Shaping a minibinder against a HicB-like antitoxin

Our target is the HicB-like antitoxin of toxin-antitoxin system domain-containing protein from Companilactobacillus.

Target sequence: MKLIYPIVITQTADKAVPYLVEIPDFNGKTQGTSIFNAIQMARDYINLKVTDLEDNHKPIPDSNYYLPSINKPDIATLIDVDTTKYSKFE

Starting binder: NEEDGLSPEEKEKLEEIKKEVEKDLDEIERKIERAENEEPYDDPREQLKEFRRLLDKGMLKDALRMAKKMVDNYPSFGQELIRIIRIIRRFLR

This is the structural model for those sequences.
Amino acid sequence: MKLIYPIVITQTADKAVPYLVEIPDFNGKTQGTSIFNAIQMARDYINLKVTDLEDNHKPIPDSNYYLPSINKPDIATLIDVDTTKYSKFE
Amino acid sequence: NEEDGLSPEEKEKLEEIKKEVEKDLDEIERKIERAENEEPYDDPREQLKEFRRLLDKGMLKDALRMAKKMVDNYPSFGQELIRIIRIIRRFLR
């Protein structure tokens, strides 16, 4: 299943994983080592949550194309997620 | 059988899982030690210890459930926990 969600990336003082990622449609957070990694972590987090929702027969949030308002220097972007790549058989 | 808890095939895969997750668990442990010196919230050391115990006993569904909770509680462990979850899920199927 192909989905699109907004994320917000904020730089923190954590030296190991300085980029906090907020994923509003899942009320979730993760962190990354770089902006590139933070985007990948957001995809991984969403795939985890979608798999869990499917396993529990619960609805998956619809794609959301709206970027939230942010303060500089935070980053808001849309990410694409393909949940078929989270198959245990691959 | 019941005394072993897992088939021979499952035991072999469990040992591979333990080897593959060892570095991630060690890294989480190091992060916990640093956080404990600064601001110990819910005791993530106790949670990691329980996770290791569940894994050692082959209680993979319980270990998986706990790792998923830890993903939400500890965003800084996200990379390690998501890798661990992926490995366990592969084994369960």

Every structure here is modelled, and every effect on binding is a computed judgment of the predicted interface, with nothing measured.

We begin by changing the binder's Asp72 to Met, and the result is expected to be a far weaker binder. Asp72, on the third helix, hydrogen bonds to the target's Tyr45 and forms a salt bridge with its Lys49. Methionine has no carboxylate to do either job, which may be why the binder can no longer be placed reliably. The starting design remains our template, the best so far, on which each trial builds.

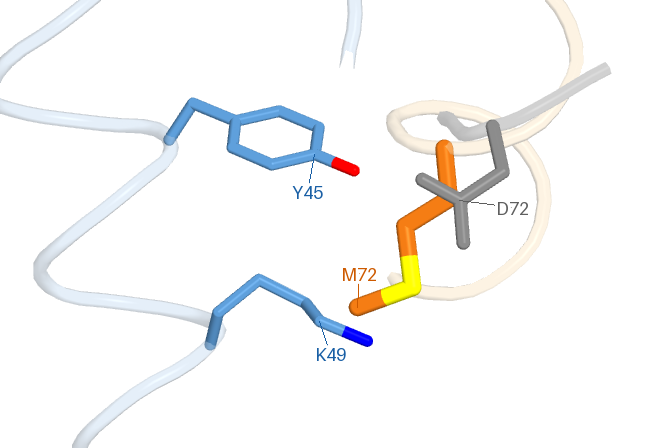
Asp72 to Met beside the target's Tyr45 and Lys49, with the old side chain in gray, the new one in orange and target residues in blue. Dashes in these pictures mark polar contacts in a single prediction; the text follows the consensus of the predictions, so the two can differ.

Next, Pro75 to Gly is strongly disfavored by the calculation. This proline sits in the loop between the binder's third and fourth helices. It rests against Lys29, Thr30 and Gln31 on a target strand and makes a backbone-to-backbone hydrogen bond with Gln31. Glycine gives no dependable complex, plausibly because it removes the packing surface and loosens the loop.

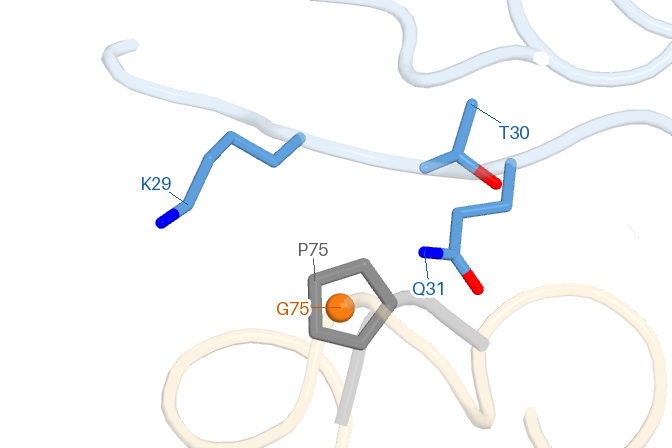
Pro75 to Gly, with the target's Lys29, Thr30 and Gln31.

Changing Asp72 to Arg ranks far lower. The binder now offers a positive charge where an acid paired with the target's Lys49, and the model settles on no convincing arrangement. Repulsion could contribute, but neutral methionine fared badly too, so the simpler inference is that the acid is missed.

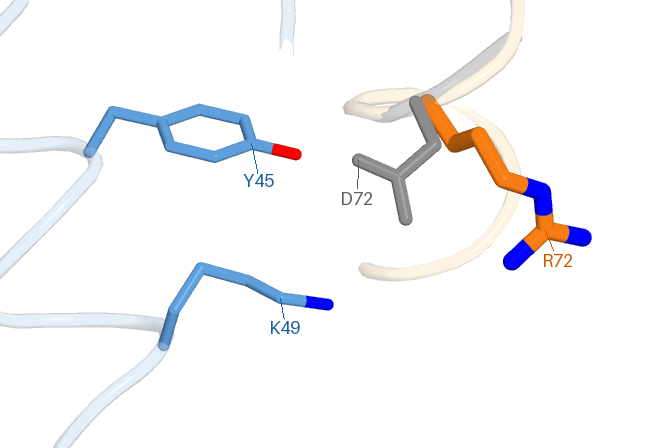
Asp72 to Arg, with the target's Tyr45 and Lys49.

Now we take Val71 to Ile, Asp72 to Glu, Arg86 to Lys and Arg90 to Lys together, and the set is predicted to be harmful. Glu72 keeps the bonds to the target's Tyr45 and Lys49. Val71 lay against the target's Tyr45 and Leu48, while Ile71 holds only Tyr45. On the fourth helix, Arg86 had a salt bridge to the target's Asp44 and packed against its Tyr86; lysine gives up both and meets its Phe89. Position 90 has no lasting contact either way. The swaps look conservative, yet contacts go, and we cannot divide the blame from this trial.

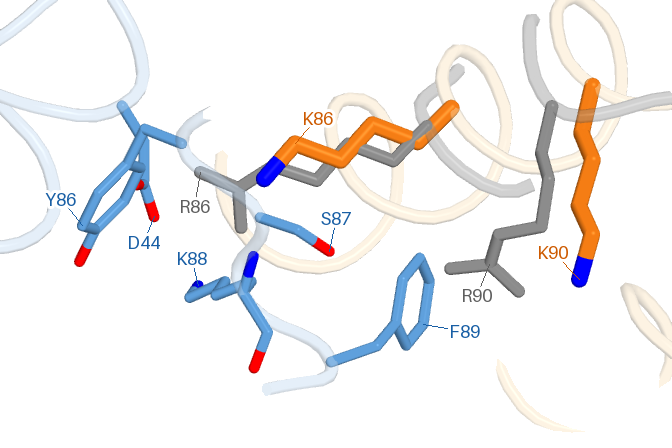
Arg86 to Lys and Arg90 to Lys, with target residues including Asp44, Tyr86 and Phe89.

Val71 to Ile, on its own, also ranks lower. The binder's valine fitted against the target's Tyr45 and Leu48, whereas isoleucine only grazes Lys29 and Leu48. Both are hydrophobic, so this looks like a matter of shape, with one extra carbon spoiling a close fit.

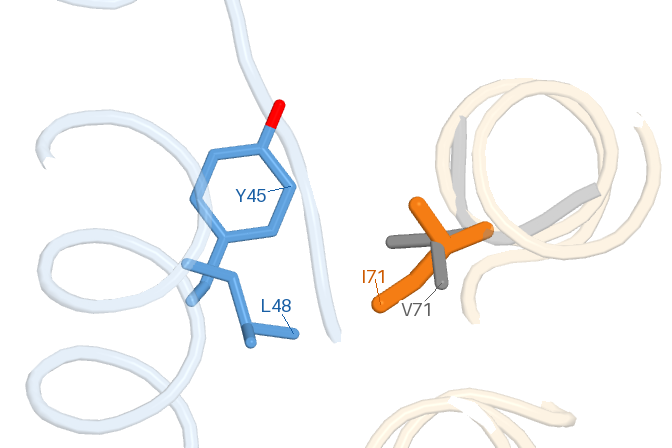
Val71 to Ile, with the target's Tyr45 and Leu48.

Combining Lys68 to Pro, Ile85 to Lys, Arg86 to Leu and Arg90 to Tyr is expected to give a much weaker binder. In the template, Lys68 and Ile85 both lie against the target's Leu48, Lys68 pairs with its Asp52, and Arg86 pairs with its Asp44; Arg90 is uninvolved. The variant has no trustworthy docked structure. A proline within a helix, a charge against a leucine and a lost salt bridge are all possible causes.

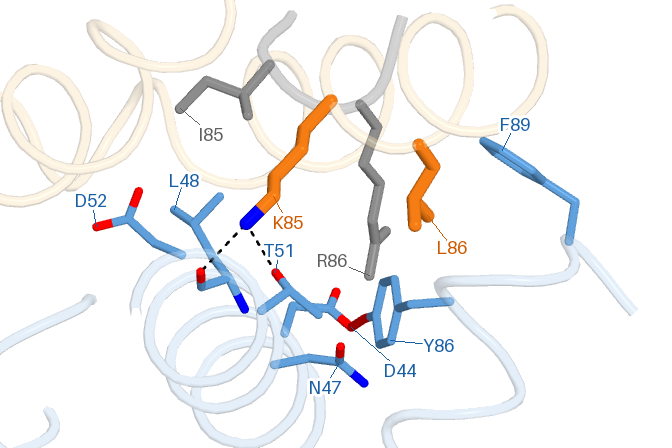
Arg86 to Leu and Ile85 to Lys, with target residues including Asp44, Leu48 and Tyr86.

Back in the binder's loop, Pro75 to Leu is predicted to be very harmful. Leucine still meets the target's Lys29 and Gln31, but loses Thr30 and the backbone bond to Gln31. The neighboring binder residue, Ser76, loses its own backbone hydrogen bond to Gln31. Hydrophobic bulk apparently cannot replace the way proline shapes this loop.

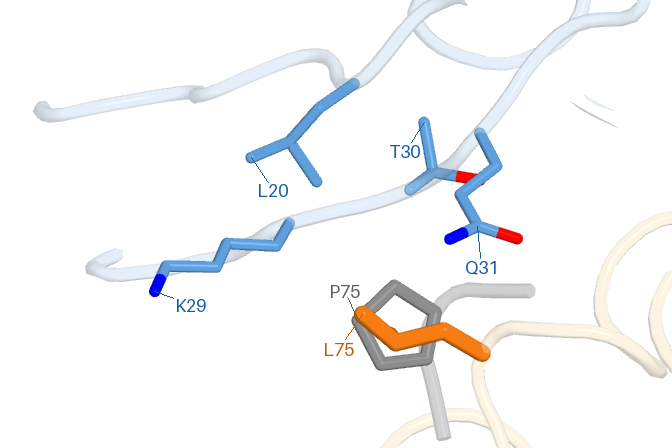
Pro75 to Leu, with the target's Leu20, Lys29, Thr30 and Gln31.

The calculation disfavors Pro75 to His, though less severely. Of proline's partners on the target strand, histidine retains only Lys29, and the binder's Arg86 also comes away from the target's Tyr86. Small, aliphatic and aromatic replacements all fall short, which suggests that proline's compact, rigid ring matters.

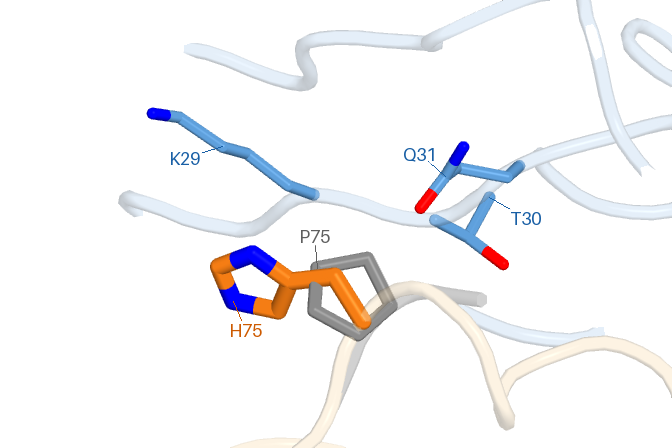
Pro75 to His, with the target's Lys29, Thr30 and Gln31.

On the binder's first helix, Lys31 to Arg ranks higher. Old and new side chains alike only brush the target's Ala16 and Val17, and the charge is the same, so the contacts do not explain the gain. Arg31 is carried forward in the new template.

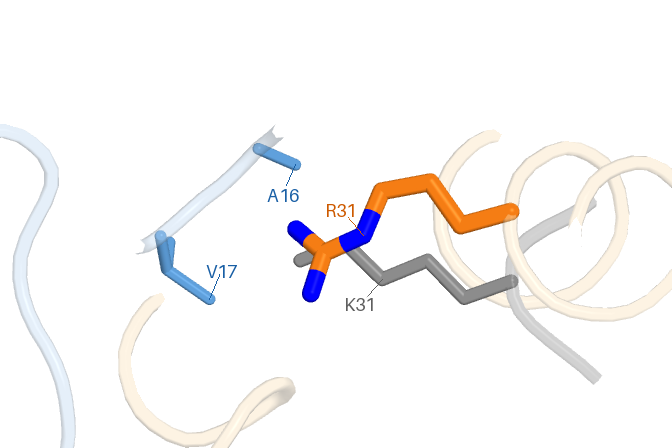
Lys31 to Arg, with the target's Ala16 and Val17.

With Gly78 to Gln, we get what is expected to be a far weaker binder. This glycine, on the fourth helix, makes only glancing contact with the target's Thr30 and Met41. Glutamine packs against Thr30 and hydrogen bonds to it and to the backbone of the target's Lys29. But the binder's Pro75 loses its packing with Lys29 and Thr30 and its backbone bond to Gln31. The new side chain seems to win its bonds by displacing the loop.

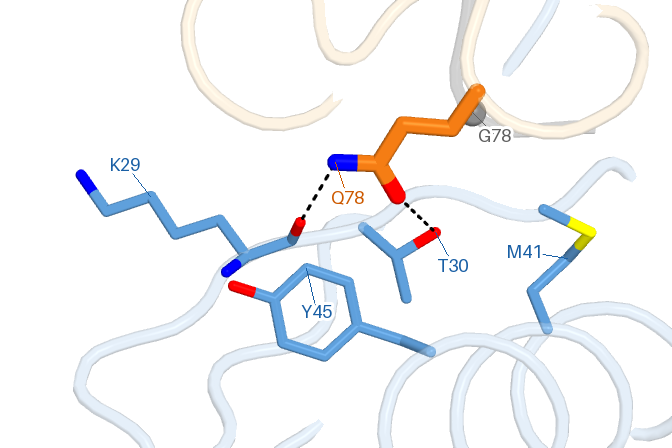
Gly78 to Gln, with the target's Lys29, Thr30, Met41 and Tyr45.

Lys68 to Val is predicted to be harmful. In this template the lysine, on the third helix, packs against the target's Asp52 and forms a salt bridge with it. Valine, short and uncharged, hardly reaches Asp52 or Leu48, and the binder's Arg89 loses its bridge to Asp52 as well. Leaving that acid without these partners may be the cost.

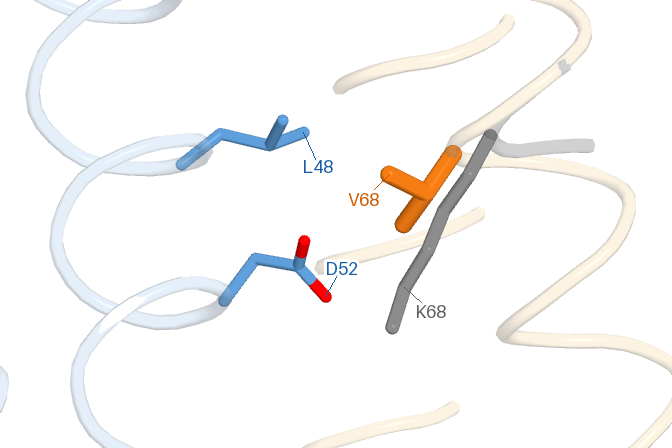
Lys68 to Val, with the target's Leu48 and Asp52.

The next trial joins Arg31 to Lys, Arg34 to Lys, Arg45 to Glu and Lys68 to Leu, and it ranks lower. The first three binder positions end up with no persistent target contact. Leu68 packs against the target's Leu48 and Asp52, and the binder's Pro75, Ile82 and Arg89 pick up contacts. Against that, both salt bridges to Asp52 go, and Val71 leaves the target's Tyr45 and Leu48. The set also undoes the earlier change at 31, so no single cause stands out.

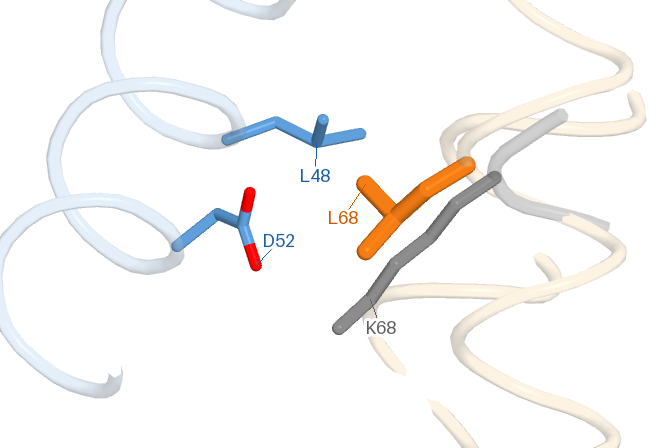
Lys68 to Leu, with the target's Leu48 and Asp52.

Taken together, Lys68 to Arg, Asp72 to Arg, Gln79 to His and Ile85 to Gln are heavily disfavored by the calculation. The binder's Gln79 had hydrogen bonded to the target's Asn37 and rested on its Met41, while the other three engaged its Asp52, Tyr45, Lys49 and Leu48. No reliable complex emerges. Arg72 alone had that effect earlier, so we learn little about its companions.

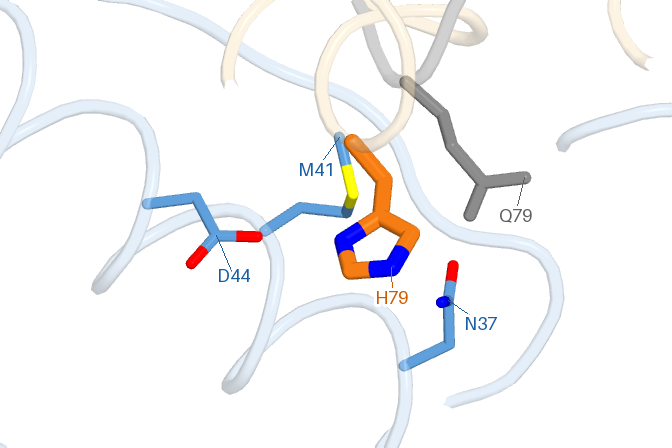
Gln79 to His, with the target's Asn37, Met41 and Asp44.

Near the binder's C terminus, Leu92 to Met is predicted to be harmless, ranking about level with the template. Neither side chain keeps contact with the target, so an even exchange of hydrophobic residues is unsurprising. The template keeps leucine.

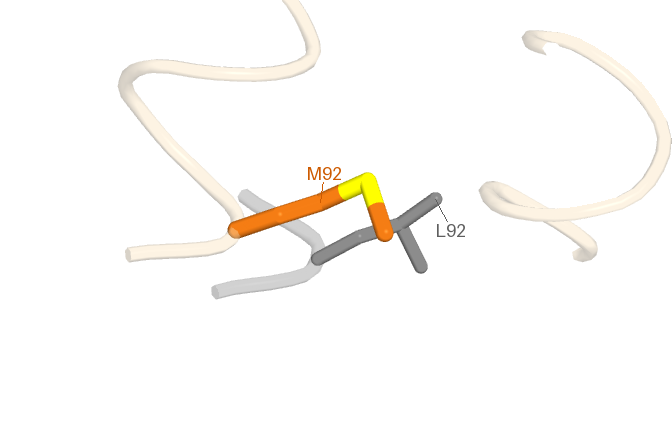
Leu92 to Met, with no target residue near enough to draw.

Gly78 to Leu ranks far lower. Where glycine scarcely met the target, leucine packs against its Thr30, Met41 and Tyr45, and the binder's Pro75 gains a backbone hydrogen bond to Thr30. Yet the binder's Ser76, Gln79 and Arg89 lose their bonds to the target's Gln31, Asn37 and Asp52, respectively. Polar and hydrophobic side chains both disturb the neighbors, so space is the likely problem.

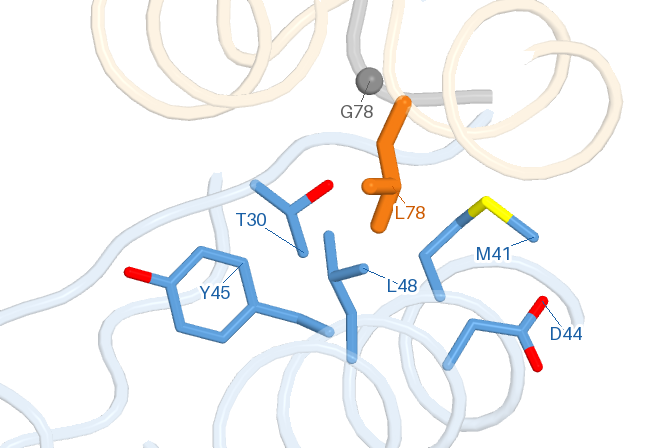
Gly78 to Leu, with target residues including Thr30, Met41 and Tyr45.

Now consider Lys68 to Val, Ser76 to Tyr, Ile85 to Val and Phe91 to Ile, which together are expected to make a stronger binder. Ser76 offered only a backbone hydrogen bond to the target's Gln31. Tyrosine keeps it, lays its ring against the target's Asp14, Val17 and Gln31, and hydrogen bonds to Asp14. Val68 gives up the salt bridge but packs against the target's Leu48 and Asp52, Val85 stays on Leu48, and position 91 remains out of contact.

Elsewhere, the binder's Gln79 gains a bond to the backbone of Gln31, and Asp72 and Ile82 add packing, while Pro75 lets go of Gln31 and Arg89 loses its bridge to Asp52. Tyr76 is a tempting explanation, since Val68 alone ranked lower, but no trial isolates it. All four changes enter the template.

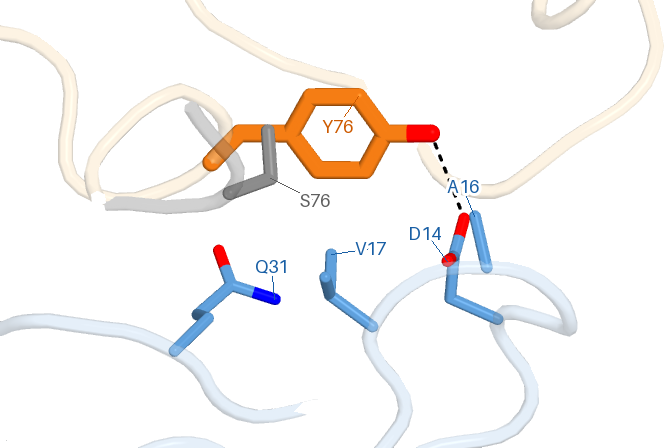
Ser76 to Tyr, with the target's Asp14, Ala16, Val17 and Gln31.

Arg65 to Lys, on the third helix, leaves the ranking essentially unchanged. Neither residue holds on to the target. The binder's Glu39 gains contacts with the target's Lys15 but nears the like-charged Asp14, while Tyr76 and Gln79 each lose a hydrogen bond. These shifts may offset one another or reflect variation in the modelling. Arg65 stays.

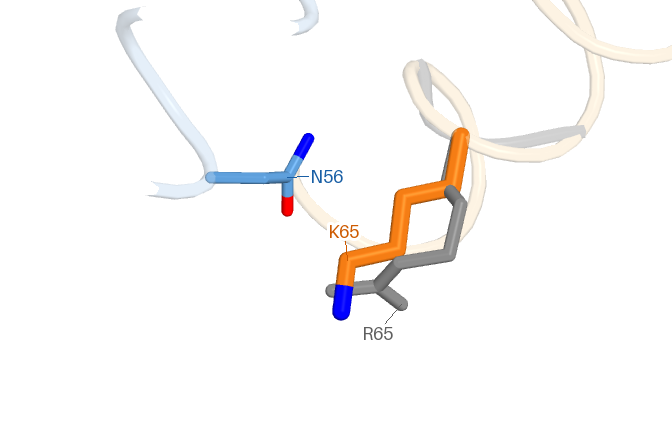
Arg65 to Lys, with the target's Asn56.

On this template, Gly78 to Gln is predicted to be very harmful. Glutamine again replaces a faint contact with hydrogen bonds to the target's Thr30 and the backbone of its Lys29. Again the binder's Pro75 comes off both residues, and Tyr76 loses its bond to the target's Asp14. The crowding seems to persist with the altered loop.

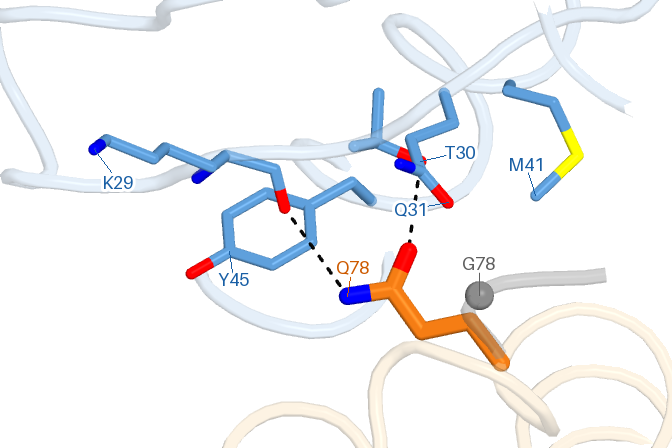
Gly78 to Gln, with target residues including Lys29, Thr30 and Gln31.

The best design overall therefore carries Lys31 to Arg, Lys68 to Val, Ser76 to Tyr, Ile85 to Val and Phe91 to Ile. It ranks far higher than the start, and its interface is predicted with confidence.

Final binder: NEEDGLSPEEKEKLEEIKKEVEKDLDEIERRIERAENEEPYDDPREQLKEFRRLLDKGMLKDALRMAVKMVDNYPYFGQELIRIVRIIRRILR

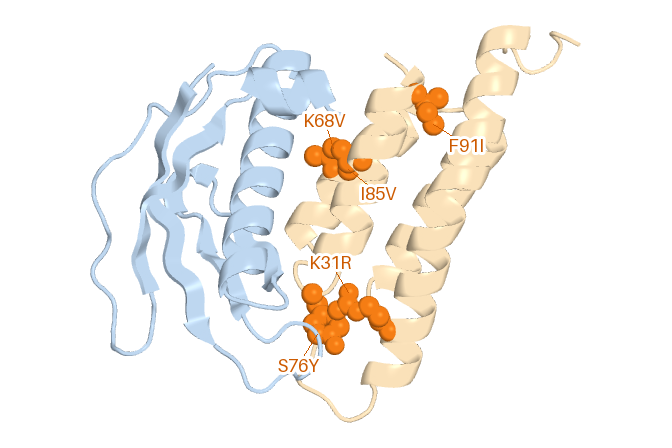
The final complex, with the target in pale blue, the binder in pale orange and the side chains that differ from the start as orange spheres.

So what does this target want? Against its helical face, the predictions favor close-fitting hydrophobic side chains: the binder's Val71 and Ile82 on the target's Tyr45 and Leu48, with Val68 and Val85 also on Leu48, although those two ranked higher only as part of a group. Around them, the favored design has an acid at 72 for the target's Tyr45 and Lys49, Gln79 for its Asn37 and Gln31, Arg86 for its Asp44 and Tyr86, and Arg89 against its Thr51 and the backbone of Leu48.

Along the target's strand, the predictions favor proline at binder position 75 and glycine at 78, with a tyrosine at 76 reaching the target's Asp14 and Val17 in the best combination. They also prefer Arg31 at the binder's edge, for reasons unclear. They disfavor removing the acid at 72, replacing Pro75, enlarging Val71 to isoleucine, and filling the space at 78, where new contacts repeatedly come at the expense of existing ones.